# Substitutions in a minibinder against a ClpX-type ZB domain-containing protein

Our target is a ClpX-type ZB domain-containing protein from an Afipia species.

Target sequence: MRERFSTAIYCNFCGKGKHEVGRMIAAPGPDTAHICDGCVSLFARQQASVLALAEQTTAAMRTLSALSNAALAASTGGTGREAQELRFAANRAWHELQHVLSLWLQPATDHTQEPPRHG

Starting binder: MSPKRKYIRHVIRRAKELKSSFPNPIVKALIVRAVRRMGDAVAGDDPELKAEVRRGVEELRRQ

Predicted structure:
């Protein structure tokens, strides 16, 4: 059984030593950080998961918009003022929610996309 | 029943179906938060409506 750690090289992200991983990758320069192949694969998978999350979240928000509109239609059989107040409150809440979620899902370099507006 | 109460009940009922449509737990949590925000905005300062939103959101979360 080999020793648990080499004294010089370990992955700065998971802590595994050079002999516990398939590849160890070093940043250029002296005394630099290392990352193993397992962590590289994990981070690549996390990036793909972020894209899937954005797509699923967009679909969920589109459905929530339709759900809110259906609920408004089902609920506005009452008086004009109360129905108007309901419509304003629901539409404002939805707009604010879309804005917050668009900031969450927006890539750091892409500012051309805006969330759908409903209302 | 008031239009606001009808809205809140409709949204909670339909949100249970929506939550089950998305297996990702992060998306499920976002649905619950969105429903709470929509409900709270409609409830405003009405304590009975706020309590109904709170109960409905808790049922949605546990599902």
């Amino acid at each position: 059984m080999r020793e648990r750690f080499s004294t010089a090289i370990y992955c700065n992200f998971c802590g595994k030593g050079k002999h516990e991983v398939g590849r160890m990758i070093a940043a250029p320069g002296p005394d630099t950080a290392h990352i193993c192949d397992g962590c590289v694969s994990l981070f690549a998978r996390q990036q793909a998961s972020v894209l899937a999350l954005a797509e699923q979240t967009t679909a969920a928000m589109r459905t929530l918009s339709a759900l809110s509109n259906a609920a408004l239609a089902a609920s506005t059989g009452g008086t004009g003022r109360e129905a108007q107040e309901l419509r304003f409150a629901a539409n404002r809440a939805w707009h604010e929610l879309q804005h917050v979620l668009s900031l969450w899902l927006q890539p750091a370099t892409d500012h051309t996309q805006e969330p759908p507006r409903h209302g | 029943m008031s239009p606001k109460r009808k809205y809140i009940r409709h949204v909670i009922r339909r949100a249970k179906e929506l939550k089950s449509s998305f297996p990702n737990p992060i998306v499920k949590a976002l649905i619950v938060r969105a429903v709470r925000r929509m409900g709270d905005a409609v409830a405003g300062d009405d304590p009975e409506l706020k309590a109904e939103v709170r109960r409905g959101v808790e049922e949605l979360r546990r599902q």

Every structure and binding effect here is computed rather than measured.

## 1. P3A/H10F/M38L

We begin with binder residues Pro3, His10 and Met38, which touch the target's Glu82, Ala71 and Ser68, respectively. Replacing them is predicted to be harmless, but no better, so we keep the starting design. Phe10 adds the target's Ala70 and Ala74, and Leu38 reaches its Leu64, Ala93, Trp94 and Leu97. Why these contacts bring no gain is unclear.

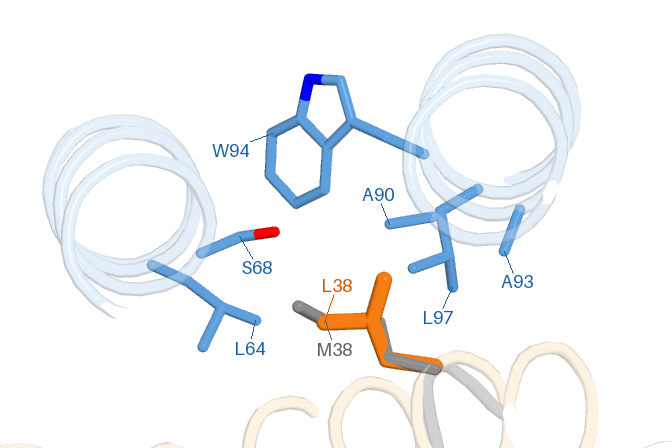
M38L near target Leu64 and Trp94, with the old side chain gray, the new one orange and target residues blue. Here and below, any dashes link polar atoms that lie close in one sampled model; only those that persist from model to model count as bonds in the text.

## 2. Y7F/L30I/R37Y

The binder's Tyr7 hydrogen-bonds to the target's Ser68 and lies among its Ala71, Leu72, Leu86 and Ala90. Leu30 meets target Leu101 and Trp104, while Arg37 only grazes the surface. The combination is predicted to weaken binding. No reliable pose emerges; losing the tyrosine hydroxyl is one possible cause.

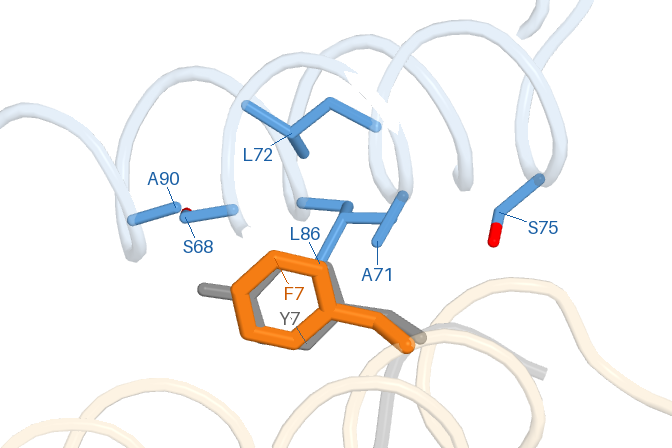
Y7F among target Ser68, Leu72 and Leu86.

## 3. I26E

Ile26, on the binder's second helix, rests against the target's Leu53. Glutamate here is computed to be unfavorable. Its placement is uncertain, but a negative charge probably suits that nonpolar neighbor poorly.

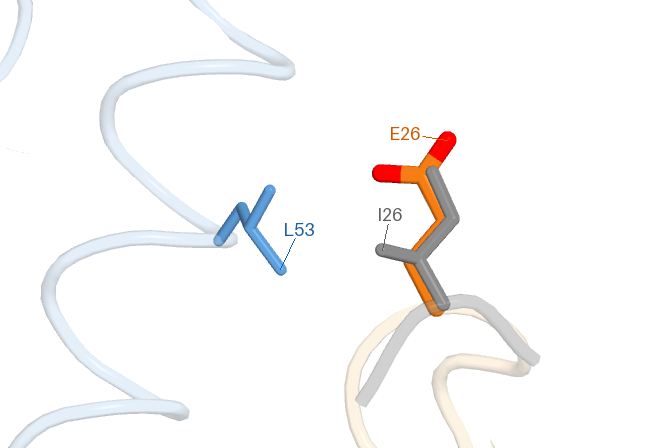
I26E beside target Leu53.

## 4. L18Y/F22I/V27T

In the binder, Leu18 touches target Thr63 and Leu64, the loop residue Phe22 covers target Gln56, Ala59 and Ala60, and Val27 makes glancing contact nearby. We get a predicted loss. The pose is unresolved, though reshaping these nonpolar side chains may spoil their fit along the target helix.

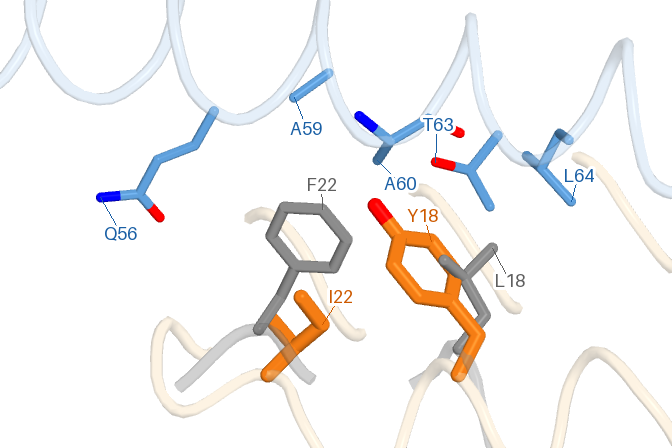
L18Y/F22I laid onto the earlier pose, near target Gln56, Ala60 and Leu64.

## 5. P3V/K6T/L18W

Along the binder's first helix, Pro3 meets the target's Glu82, Lys6 its Ser75, and Leu18 its Thr63 and Leu64. This set is predicted to be very harmful. There is no dependable pose to inspect. Tryptophan, like tyrosine before it, may be too bulky at position 18, but neither is tested alone.

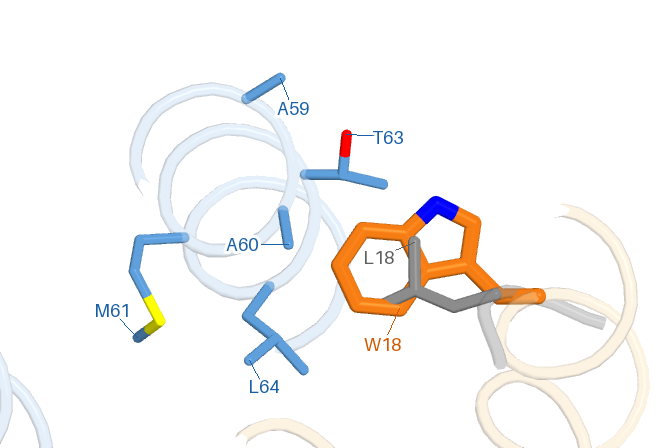
L18W laid onto the earlier pose, near target Thr63 and Leu64.

## 6. S21K/L30I/M38L

Binder Ser21 has no steady partner, Leu30 touches the target's Leu101 and Trp104, and Met38 its Ser68. Here we have a predicted gain, and this becomes the best design so far. Lys21 stays free, Ile30 moves to target Thr57, and Leu38 settles against target Leu64, Ala93 and Trp94. That nonpolar patch plausibly suits leucine, yet M38L also appears in the neutral first trial, so we cannot credit it alone.

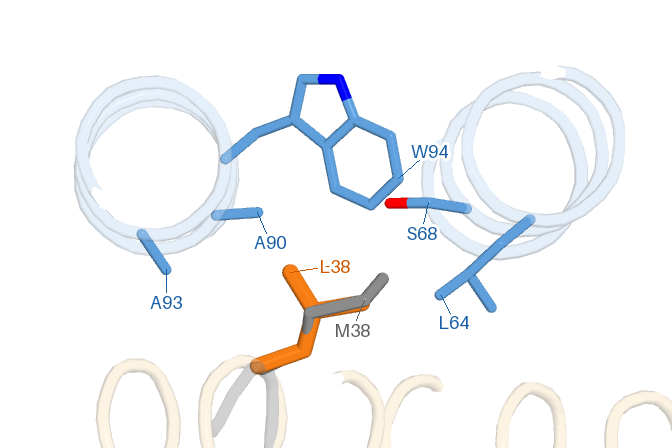
M38L among target Leu64, Ala93 and Trp94.

## 7. A41G

The binder's Ala41 presses on the target's Ala93. Removing its methyl group is predicted to strengthen binding, and we carry the glycine forward. Gly41 only skims the target, but binder Arg37 gains target Leu97 and Val100, and Pro3 gains target Leu86 as Val42 loses it. Glycine usually costs helix stability; here it may let the helices sit closer.

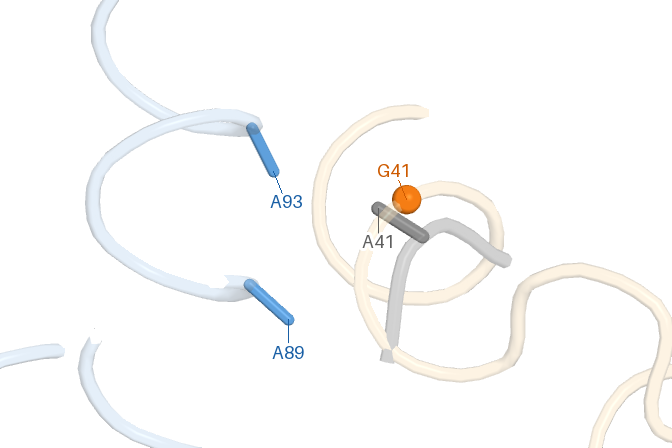
A41G opposite target Ala89 and Ala93.

## 8. K4P/R14H/R33M

Binder residues Lys4, Arg14 and Arg33 touch the target's Leu86, Leu67 and Trp104, respectively. The trio is computed to be favorable and joins the best design so far. Pro4 largely leaves its partner, His14 keeps its own, and Met33 reaches target Asn12, Phe13, Leu97 and Leu101. An uncharged, flexible chain probably suits this mostly nonpolar site, although its share of the gain is unknown.

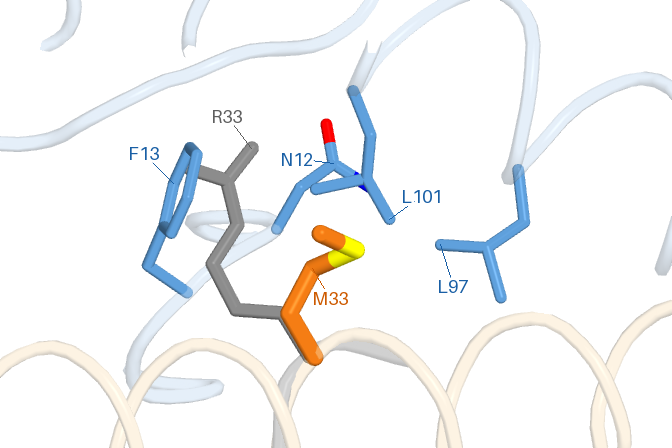
R33M near target Asn12, Phe13, Leu97 and Leu101, with the old binder laid onto the new pose.

## 9. S2G/P4V/A34Q

The binder's Ser2 has no steady contact, Pro4 brushes target Leu86, and Ala34 nestles against target Met61 and Leu97. The result is a large predicted loss. Positions 2 and 4 keep their minimal roles, while Gln34 adds target Leu64 and Trp94. Forcing a larger, polar group among hydrophobic residues is the likeliest cost.

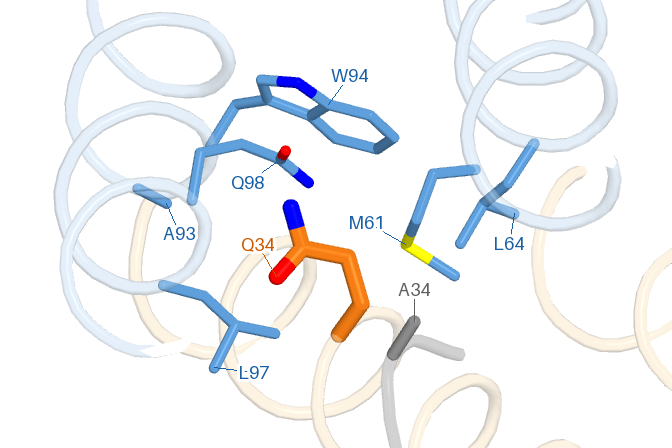
A34Q among target Met61, Leu64, Trp94 and Leu97.

## 10. V11L

Binder Val11 now lightly touches the target's Leu67 and Ala71. Leucine is predicted to make no real difference, and valine stays. Leu11 sits more firmly on target Leu67, apparently too modest a change to matter.

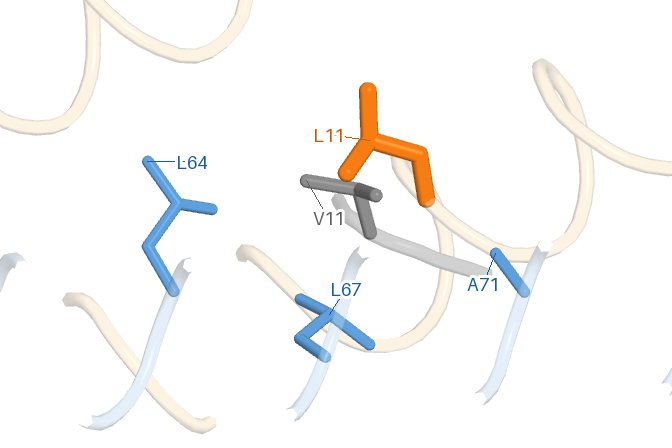
V11L near target Leu67 and Ala71.

## 11. Y7T/V11L/L18F

We return to the binder's Tyr7, bonded to target Ser68, along with Val11 near target Leu67 and Leu18 on target Thr63 and Leu64. These substitutions are predicted to weaken binding sharply, and no trustworthy pose results. Since V11L is tolerated alone, suspicion falls on losing the ring at position 7 or adding one at 18.

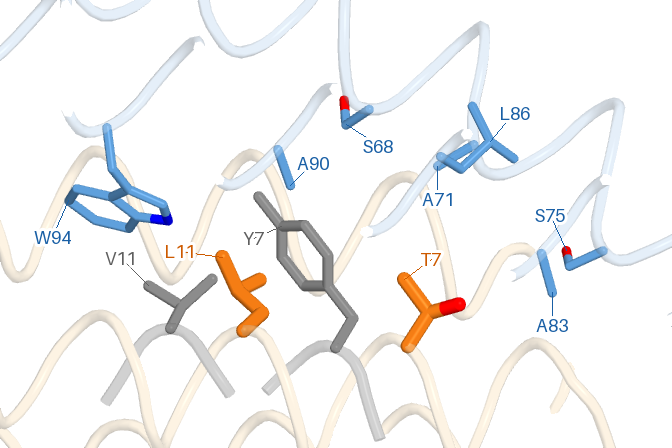
Y7T/V11L near target Ser68, Ala71 and Leu86.

## 12. V27M/R36K/V42H

Binder Val27 touches the target's Gln56, and Val42 its Leu86 and Ala90. Arg36 lies on target Tyr10 and hydrogen-bonds to the backbone of target Gly15. Changing all three is computed to be strongly unfavorable. With the pose uncertain, we can only suggest that lysine misses that bond or that the larger replacements crowd their sites.

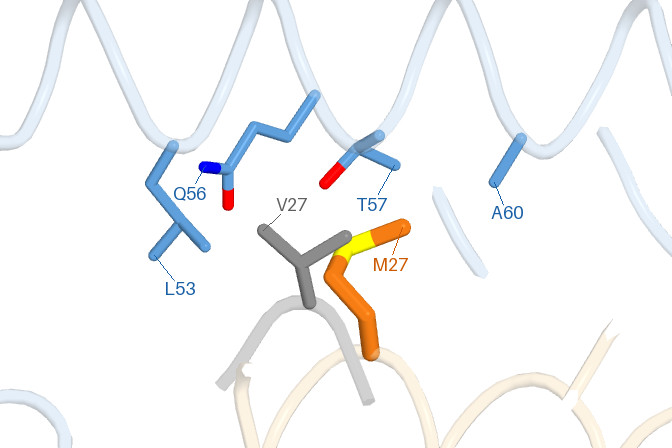
V27M near target Leu53, Gln56 and Thr57.

## 13. P4K/Y7F/V27L

The binder's Pro4 grazes target Leu86, Tyr7 bonds to target Ser68, and Val27 meets target Gln56. A large predicted loss follows. Lys4 regains its old contact, and Phe7 keeps the ring's packing but loses the bond to Ser68. Leu27 adds target Leu53 and Thr57, while binder Phe22 and Ile31 lose contacts. Both the missing hydroxyl and crowding at position 27 could contribute.

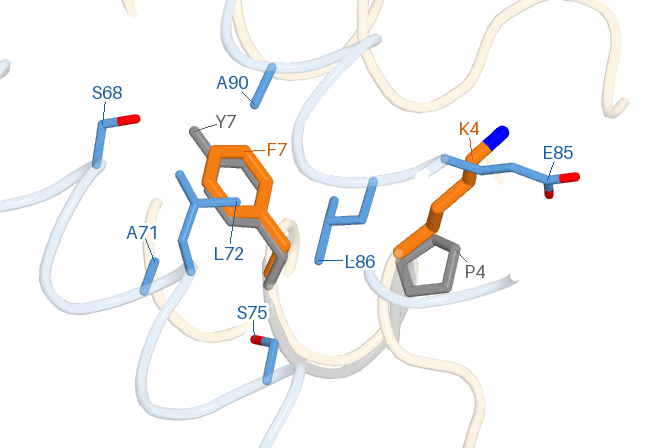
Y7F/P4K near target Ser68, Leu72 and Leu86.

## 14. I26H

By now, binder Ile26 touches the target's Phe43, Gln46 and Leu53. Histidine is predicted to be harmless, without earning a place. It retains only faint contact with Leu53, so this packing seems dispensable, and glutamate's earlier problem may well be its charge.

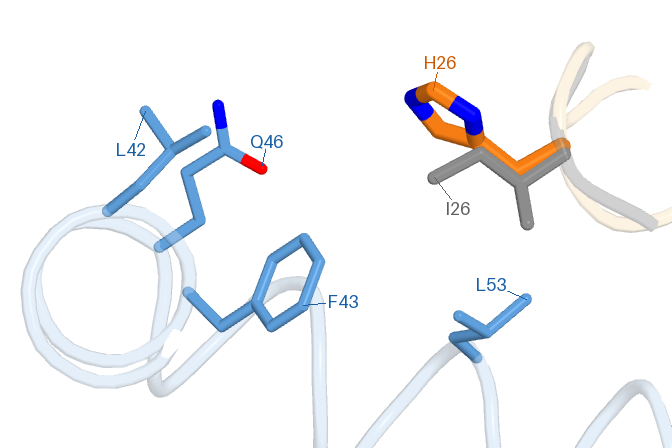
I26H near target Phe43, Gln46 and Leu53.

## 15. P3V/I30M/R54E

Binder Pro3 meets the target's Glu82, Ile30 its Thr57, and Arg54, on the third helix, its Tyr10. The set is predicted to be harmful. Val3 adds target Ser75 and Leu86, and Met30 adds target Trp104, but Glu54 lets go of Tyr10 and binder Arg37 loses target Leu97. Those losses may outweigh the additions.

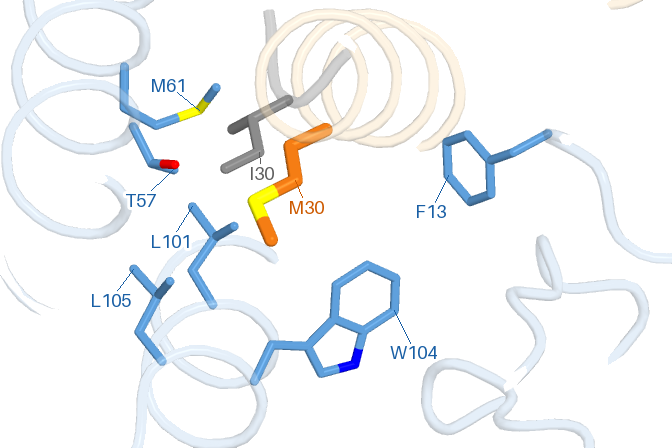
I30M near target Thr57 and Trp104.

## 16. I26L

Again we replace binder Ile26, beside the target's Phe43, Gln46 and Leu53. Predicted binding is essentially unchanged, so isoleucine stays. Leu26 keeps the two nonpolar partners, as we might expect from so similar a side chain.

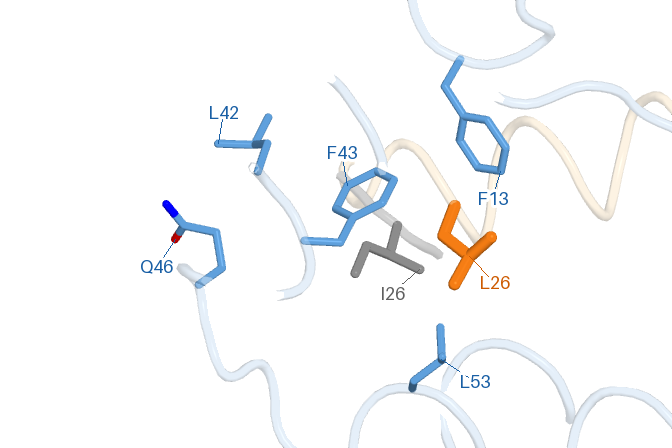
I26L near target Phe43 and Leu53.

## What this target wants

The overall best design comes from trial 8. It carries K4P/R14H/S21K/L30I/R33M/M38L/A41G, a large predicted gain over the start.

Final binder: MSPPRKYIRHVIRHAKELKSKFPNPIVKAIIVMAVRRLGDGVAGDDPELKAEVRRGVEELRRQ

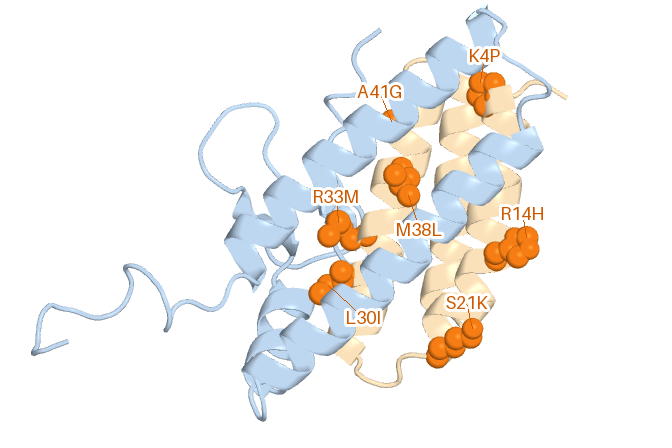
The final complex, with the target pale blue, the binder pale orange and side chains that differ from the start as orange spheres.

The predictions favor a largely nonpolar face on the binder's first two helices. Tyr7 offers a ring for the target's Leu72 and Leu86 and a hydroxyl for its Ser68. Leu18 and Phe22 cover the target helix from Gln56 to Leu64, while Ile30, Met33, Leu38 and Val42 supply aliphatic packing. Binder Arg36 and Arg54 engage the target's Tyr10.

They also favor small side chains where the helices meet: alanine at binder position 34 and glycine at 41, the only gain traced to a single substitution. Position 11 accepts valine or leucine, and position 26 accepts isoleucine, leucine or histidine.

The predictions argue against glutamate at 26 and, less firmly because these substitutions come in groups, against replacing Tyr7, putting aromatics at 18, enlarging 27 or 34, or reversing the charge at 54. Extra contacts alone do not guarantee a predicted gain.